Scientist: The target is the Activator of Hsp90 ATPase homologue 1/2-like C-terminal domain-containing protein from Actinomycetes.

Its sequence is: MIMSVPEASQDRIEREIHIDAPIERVFRLVSEPGWFIGDGDPGKTTTTREGDVFVVEFPPYGRFPILPVKSDAPHHVSFRGGDDPARPLVEGTSTLVEFFLSERDGGTLLRVVESGFAAMYPSAERRASALEGNIEGWEMQLAFAKRDAEGGRGE

The starting antibody Fv is: VH: EVQLVQSGAEVKKPGSSVKVSCKASGGSSLNLMISWVRQAPGQGLEWMGAIFSIYGVINYAQKFQGRVTITADESTSTAYMELSSLRSEDTAVYYCARNYYFYPGLNYWGQGTLVTVSS VL: NFMLTQPHSVSESPGKTVTISCTRSSGNIRYSTVQWYQQRPGSAPTTVIYEPLKQPSGVPDRFSGSIDSSSNSASLTISGLKTEDEADYYCQSYDSDTYEIIFGGGTKLTVL

In silico complex, binder last:
């Protein structure tokens, strides 16, 4: 069940999903850099490493750079995500994406927090567009994570 | 939340073109992500193409390649579908529908526009 | 492109349960989420399922979707059938090689 979350702020998005799978399986899935870029078919994205940055190619939309930031298995992992591989992944050119995991009701509660929209999108119009799109995107990506983690148990 | 309102019904002659509009409200105008789907009388749904305006991406179904043109005007939150070289077989209700962001599913549908092609 | 095959029609009595199948001819249906649309006579379609793990707000819990990877098929299940469920139902998937949305042929549900 997806719990009701607070309204998105001008700077951040928070969403969560309950997954009927062990926390270690969910952590392995969400700790892959760039797992959340795509349309649910892993064969349609290509990830390459360019130094410390992982670049996910997702045609026809573009190339999306991902920088791992922290990993505290099995409870927390974070990345910076940008929209231009030519620019550094810092505040102002990327958002911070954090995944928090806890055991709940015999499974895993997976929570995502994405922040830094105000600095990355100074234009209120572009920021509203990004927030709207990424809210929908997280709903889909969390559903894919649930599908994949639970499908690995008992398809 | 998102609403799609389409232009009114049209009667066209064979060989002409039709341009149907689809105005979106309740969302960001920069996230204009619209598919066009048609339905001939008594028939099923047929996807024609889509525009994802913020990324400059336009995809056409192979069947309609060369006859359909999909455009968008972000300043008015309006998408357009133009179908050329009309034939009687193009008589159908034409729907616009909003795509989920990056995802190829449709979450909101316009009311439909009947295009009748008759000599 | 692949095809999505649905039965042409199904019927069932009020209060009963019906299942509408949607079989994909090639490619793995598991990785391409399946949408289900309801279209009542004279109306535009509406979305009733958008992937087997999620149901849109406002859709009754008696509508559910599932995927069977071994048969490469999706199913829409409607329990507690009501007369207002009488409609055409379309499954939809996505061809990621051509970037095309593909609809099934549609299933007419009659509630007798």

Colleague: Every structure and every effect on binding here is a computer prediction, not a measurement.

Scientist: Numbering sequentially along each chain, rate histidine in place of heavy Arg98 with arginine in place of light Thr33: does that help, hurt or do neither?

Colleague: It hurts predicted binding badly, so the starting design stays as the baseline. Heavy Arg98, in CDR-H3, forms a salt bridge with target Glu136, and light Thr33, in CDR-L1, rests against target Phe144. The mutant cannot be placed reliably, so its contacts are unknown. A shorter, mostly neutral histidine may lose the bridge, or arginine may crowd the phenylalanine.

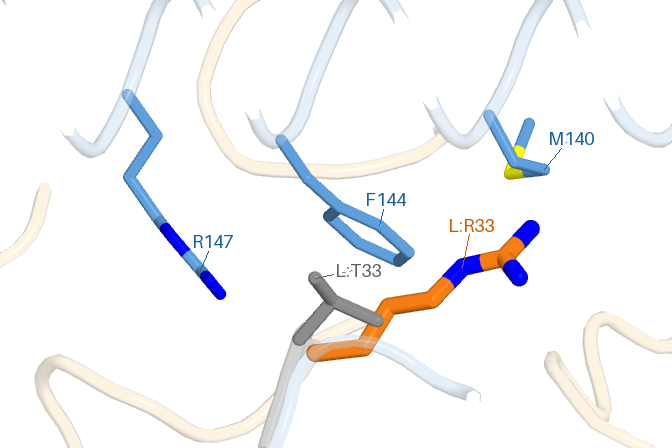
Arginine (orange) in place of light Thr33 (gray), overlaid on the baseline pose, with target Met140, Phe144 and Arg147 in blue. The close-ups each come from a single predicted structure, whose polar contacts are dashed; the text goes by what most predictions agree on, which may be fewer bonds.

Scientist: With isoleucine in place of heavy Phe102, does the antibody still hold onto the target as well?

Colleague: Yes, and it is predicted to hold even better, making this the baseline. The CDR-H3 phenylalanine meets an aromatic patch of target Phe58, Tyr61 and Phe64. Isoleucine keeps the first two and adds a backbone hydrogen bond to target Tyr61. Heavy Tyr55 now reaches target Phe64, heavy Val57 touches target Tyr61, and heavy Tyr100 hydrogen-bonds to target Glu139. The smaller hydrophobic side chain may let the surrounding loops settle closer.

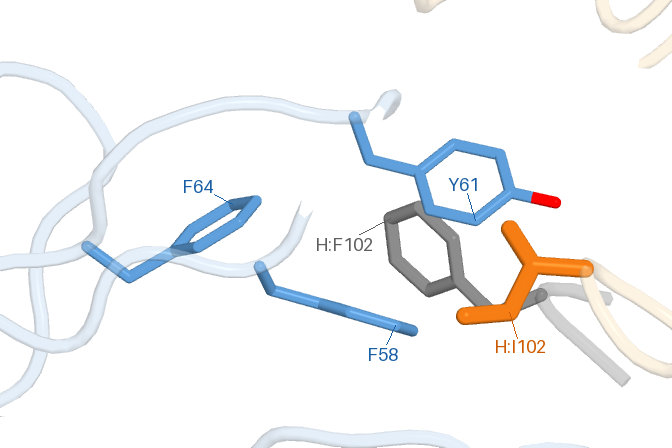
Isoleucine in place of heavy Phe102, with target Phe58, Tyr61 and Phe64.

Scientist: Does histidine in place of heavy Tyr100 cost us anything?

Colleague: Yes, a great deal of predicted binding is lost. This CDR-H3 tyrosine lies against Glu136 and Met140 on a target helix and hydrogen-bonds to its Glu139. There is no trustworthy structure for the mutant, but the smaller ring plausibly cannot span those residues.

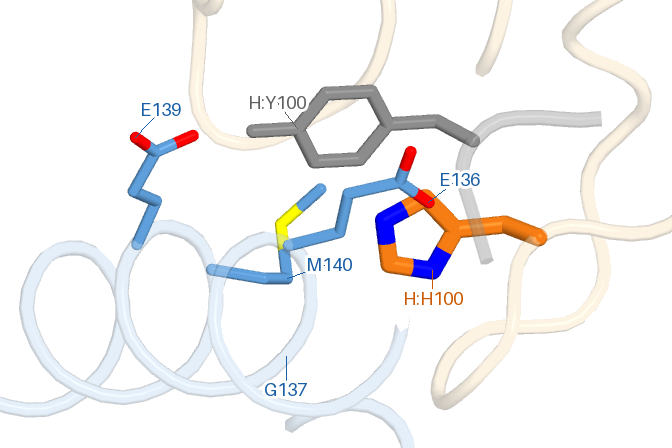
Histidine in place of heavy Tyr100, with target Glu136, Gly137, Glu139 and Met140.

Scientist: Is binding lower or higher with arginine in place of heavy Tyr100 and glutamine in place of light Pro52?

Colleague: Lower, by prediction. Arginine still lies along target Glu136 and Met140, and forms a salt bridge with target Glu139. In CDR-L2, however, proline sits against target Met140, Ala143 and Phe144, whereas glutamine only grazes target Arg147. Light Leu53 also leaves target Met140, though light Thr33 reaches it. Lost nonpolar contact may outweigh the new charge pairing, but either mutation could be responsible.

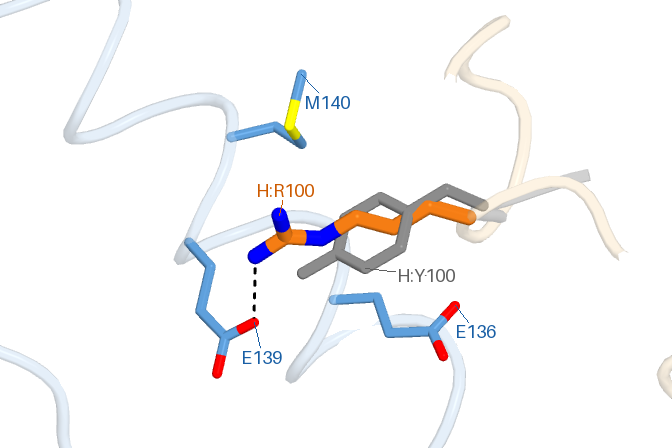
Arginine in place of heavy Tyr100, with target Glu136, Glu139 and Met140.

Scientist: Which way does affinity move with leucine in place of light Pro52?

Colleague: Predicted affinity stays put, and so does the baseline. Leucine keeps target Phe144 but exchanges target Met140 and Ala143 for Arg147, which light Arg30 now contacts too. It looks like an even trade.

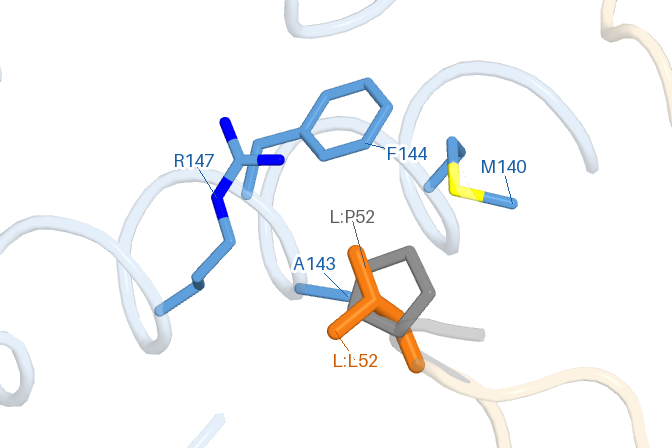
Leucine in place of light Pro52, with target Met140, Ala143, Phe144 and Arg147.

Scientist: Is a mutant with tryptophan in place of light Ser96 and phenylalanine in place of light Tyr99 predicted to be the better binder?

Colleague: No, it is predicted to be far worse. In CDR-L3, serine touches only target Lys44, while tryptophan adds target Phe58, Tyr61 and a hydrogen bond to Asp39. The tyrosine covers target Pro59 and Pro60, and phenylalanine only the latter. Meanwhile heavy Tyr55, Val57 and Tyr101 lose target Phe64, Tyr61 and Gly137, respectively. The bulky indole may make its contacts at the heavy chain's expense, although the missing hydroxyl could matter too.

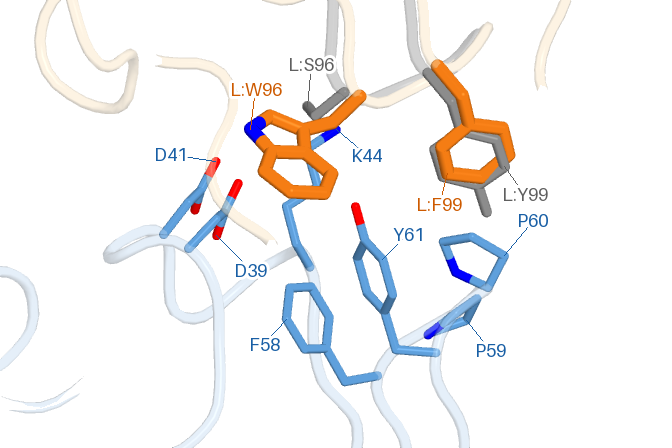
Tryptophan in place of light Ser96 and phenylalanine in place of light Tyr99, with target Asp39, Lys44, Phe58, Pro59, Pro60 and Tyr61.

Scientist: How do you rate isoleucine in place of heavy Ser28 with phenylalanine in place of heavy Tyr55?

Colleague: The pair hurts predicted binding severely. The CDR-H1 serine touches target Ser129 and makes a backbone hydrogen bond to target Glu132, while the CDR-H2 tyrosine leans on target Tyr61 and Phe64. Both mutations remove a hydroxyl, but the mutant's placement is too uncertain for contacts to explain the drop.

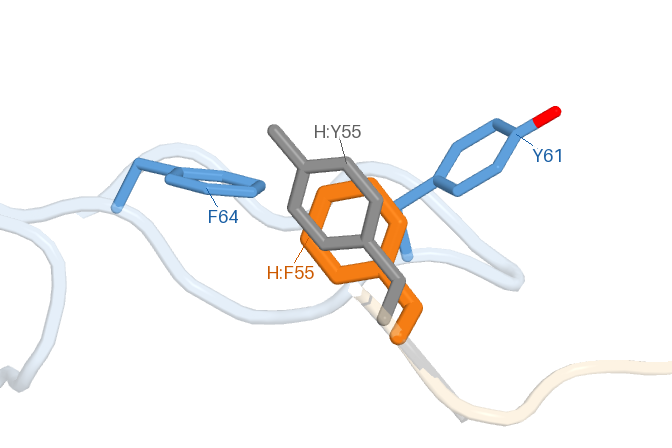
Phenylalanine in place of heavy Tyr55, overlaid on the baseline pose, with target Tyr61 and Phe64.

Scientist: Does the antibody hold on as well with arginine in place of heavy Ile102?

Colleague: No, it is expected to hold less well. Arginine still meets target Phe58 and Tyr61, but the backbone hydrogen bond to that tyrosine disappears, as does heavy Val57's contact with it. A long, charged side chain probably suits this aromatic patch less than a compact hydrophobic one.

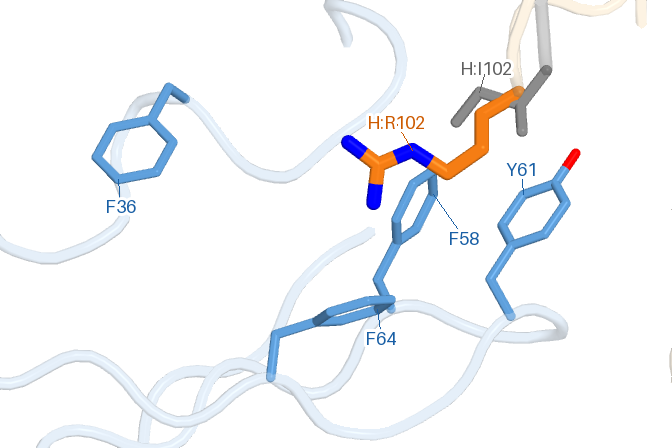
Arginine in place of heavy Ile102, with target Phe36, Phe58, Tyr61 and Phe64.

Scientist: Is there any cost to isoleucine in place of heavy Gly105 together with leucine in place of light Pro52?

Colleague: No, predicted binding improves, and both mutations join the baseline. The CDR-H3 glycine has no stable contact, whereas isoleucine reaches target Met140. Leucine keeps proline's contacts with target Met140 and Phe144 and swaps target Ala143 for Arg147. Some contacts go, including heavy Tyr100 with target Met140 and light Thr33 with target Phe144. Since leucine alone is neutral, the gain likely comes from isoleucine covering the methionine, by itself or with leucine's help.

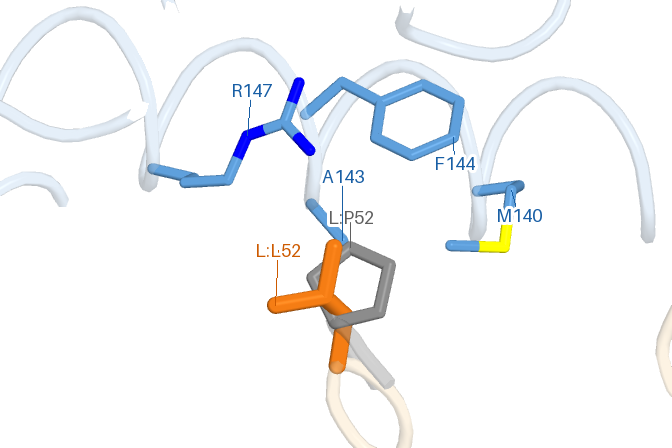
Leucine in place of light Pro52, with target Met140, Ala143, Phe144 and Arg147.

Scientist: Is binding lower or higher with arginine in place of heavy Tyr101 and proline in place of heavy Tyr103?

Colleague: Modelled binding is lower. In CDR-H3, heavy Tyr101 lies over target Gly133 and Gly137, with a backbone hydrogen bond to target Glu136; arginine bonds to target Gly133 and Asn134 instead. Heavy Tyr103 touches target Asp39, Gly137, Met140 and Phe144 and hydrogen-bonds to target Gln141; proline retains only the methionine and phenylalanine. Heavy Ile102 also loses its backbone bond, and heavy Ile105 its methionine contact. Glycines leave a flat helix surface that may favor broad rings, though the two mutations cannot be judged separately.

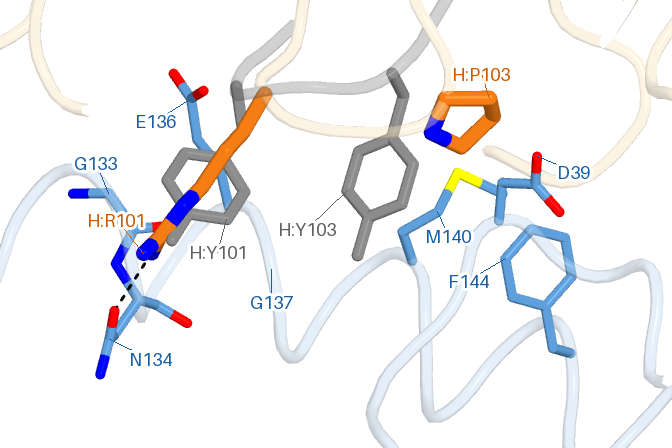
Arginine in place of heavy Tyr101 and proline in place of heavy Tyr103, with target Gly133, Asn134, Gly137, Met140 and Phe144.

Scientist: Where does affinity go with asparagine in place of heavy Ser28?

Colleague: Essentially nowhere, in the prediction, so serine stays. Asparagine likewise touches target Ser129 and keeps the backbone hydrogen bond to target Glu132, a bond that need not depend on the side chain.

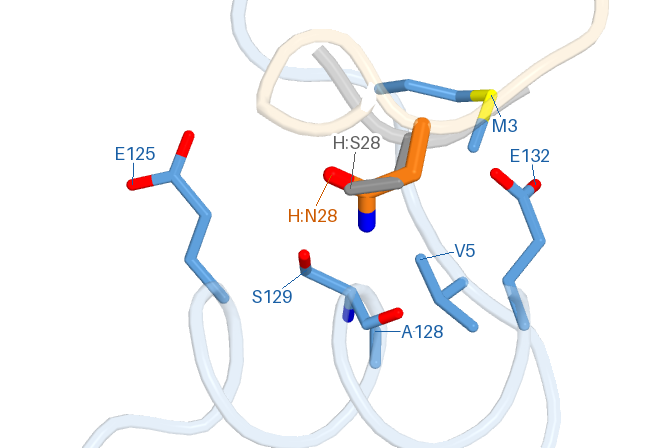
Asparagine in place of heavy Ser28, with target Glu125, Ala128, Ser129 and Glu132.

Scientist: Does tyrosine in place of heavy Ser28, with asparagine in place of heavy Tyr100, give a better predicted binder?

Colleague: No, a worse one is predicted. The new tyrosine rests on target Ala128 and Glu132 without serine's backbone bond. Asparagine merely brushes target Glu136 and lacks the old tyrosine's hydrogen bond to target Glu139. Heavy Ile102 loses its backbone bond too. The result fits the other losses when heavy Tyr100 is replaced, but both mutations may contribute.

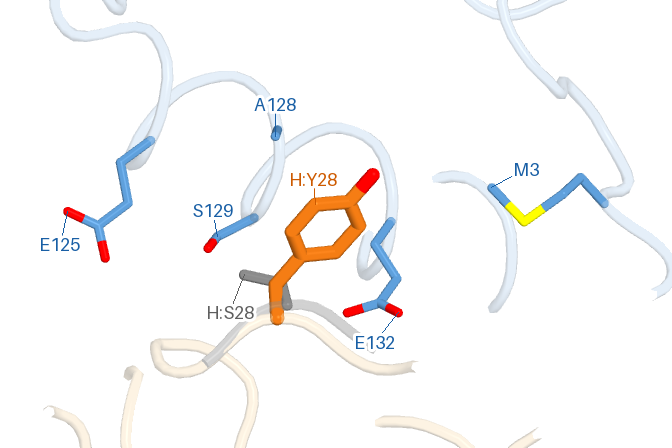
Tyrosine in place of heavy Ser28, with target Ala128, Ser129 and Glu132.

Scientist: Rate isoleucine in place of both heavy Leu30 and heavy Phe52: helpful, harmful or neutral?

Colleague: Neutral for predicted binding, so the baseline stands. In CDR-H1, isoleucine keeps leucine's contacts with target Glu125 and Arg126 but not Ser129, and heavy Ser29 and Asn31 lose hydrogen bonds to target glutamates. In CDR-H2, isoleucine meets target Tyr61 as phenylalanine does, suggesting that this contact needs no ring.

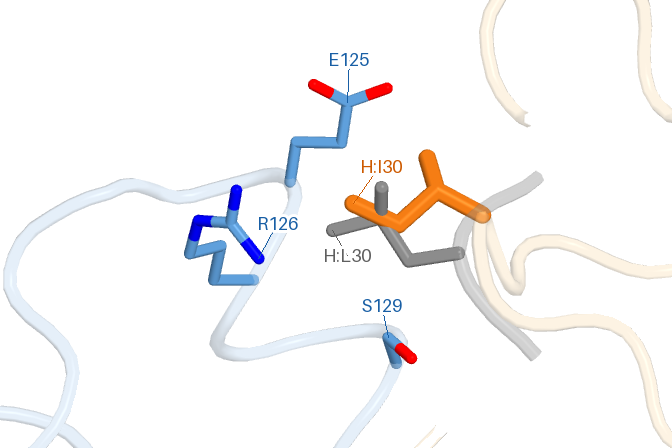
Isoleucine in place of heavy Leu30, with target Glu125, Arg126 and Ser129.

Scientist: With alanine in place of heavy Ser28 and isoleucine in place of heavy Leu30, does it hold on as well as before?

Colleague: Yes, about as well by prediction, and neither is carried forward. Both positions let go of target Ser129, but alanine keeps the backbone bond to target Glu132, and isoleucine still meets target Glu125 and Arg126. Their contacts with that serine seem dispensable.

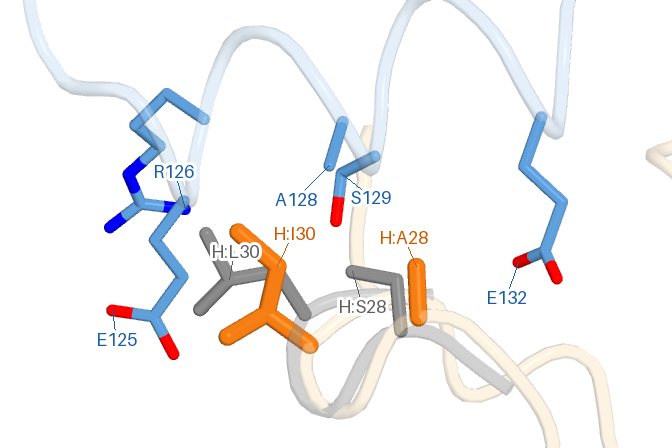
Alanine in place of heavy Ser28 and isoleucine in place of heavy Leu30, with target Glu125, Arg126, Ser129 and Glu132.

Scientist: Does serine in place of heavy Leu30 cost any binding?

Colleague: No, computed binding holds, and the baseline is unchanged. Leucine's contacts with target Glu125, Arg126 and Ser129 give way to a hydrogen bond to that glutamate. Heavy Ser29 shifts its own bond to target Glu132, where heavy Ser28 gains one. On this polar stretch of helix, hydrogen bonds can apparently replace packing.

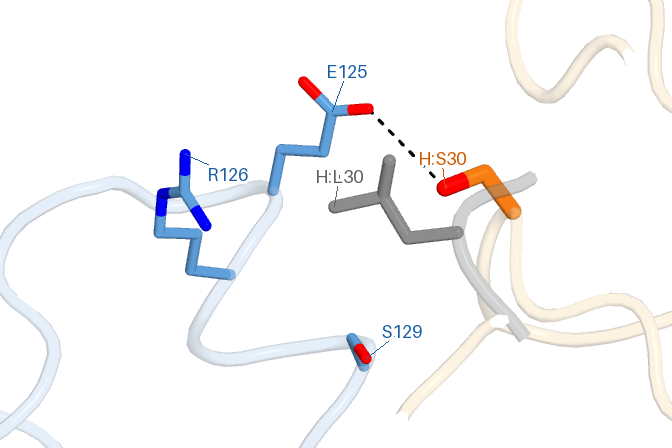
Serine in place of heavy Leu30, with target Glu125, Arg126 and Ser129.

Scientist: Is binding lower or higher with lysine in place of heavy Ser28?

Colleague: Neither; it is predicted to be much the same, and serine stays. Lysine keeps the backbone bond to target Glu132 but forms no salt bridge. It loses target Ser129, which heavy Ser29 picks up, while heavy Leu30 slips off target Arg126 and Ser129. The loop again seems to adjust at little cost.

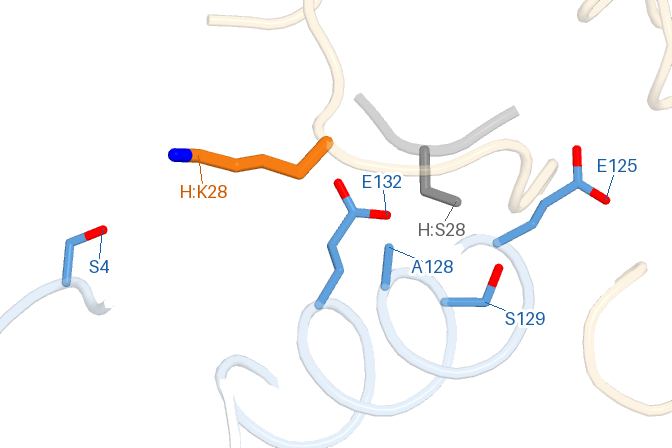
Lysine in place of heavy Ser28, with target Glu125, Ala128, Ser129 and Glu132.

Scientist: Which design comes out best overall?

Colleague: The one with isoleucine in place of both heavy Phe102 and heavy Gly105, and leucine in place of light Pro52. It is predicted to bind far better than the start, and its interface is modelled with confidence.

Its sequence is: VH: EVQLVQSGAEVKKPGSSVKVSCKASGGSSLNLMISWVRQAPGQGLEWMGAIFSIYGVINYAQKFQGRVTITADESTSTAYMELSSLRSEDTAVYYCARNYYIYPILNYWGQGTLVTVSS VL: NFMLTQPHSVSESPGKTVTISCTRSSGNIRYSTVQWYQQRPGSAPTTVIYELLKQPSGVPDRFSGSIDSSSNSASLTISGLKTEDEADYYCQSYDSDTYEIIFGGGTKLTVL

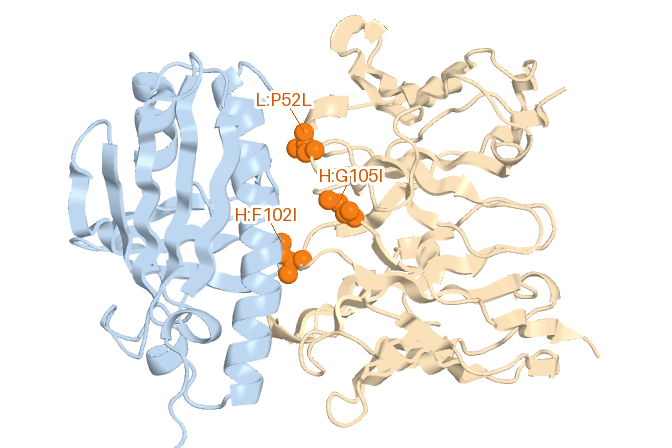
The whole final complex, with the target pale blue, the antibody pale orange and side chains that differ from the start as orange spheres.

Scientist: So what does this target want from a binder?

Colleague: The predictions favor hydrophobic cover on two patches. Target Phe58, Tyr61 and Phe64 take a compact side chain, heavy Ile102, supported by heavy Tyr55 and Val57. Target Met140 and Phe144 take heavy Tyr103 with the aliphatic heavy Ile105 and light Leu52. Along that same helix, the favored design keeps heavy Arg98 paired with target Glu136, heavy Tyr100 bonded to target Glu139, and heavy Tyr101 over the target's glycines. CDR-H1 is more forgiving: heavy position 30 accepts isoleucine or serine, and heavy position 28 accepts asparagine, alanine or lysine, all of which keep its backbone bond.

The predictions disfavor phenylalanine or arginine at heavy position 102, and histidine at heavy position 100. On the less certain evidence of paired mutations, they also argue against other replacements of the CDR-H3 arginine and contacting tyrosines, glutamine at light position 52, bulk at light position 96, and removing the hydroxyl from heavy Tyr55 or light Tyr99.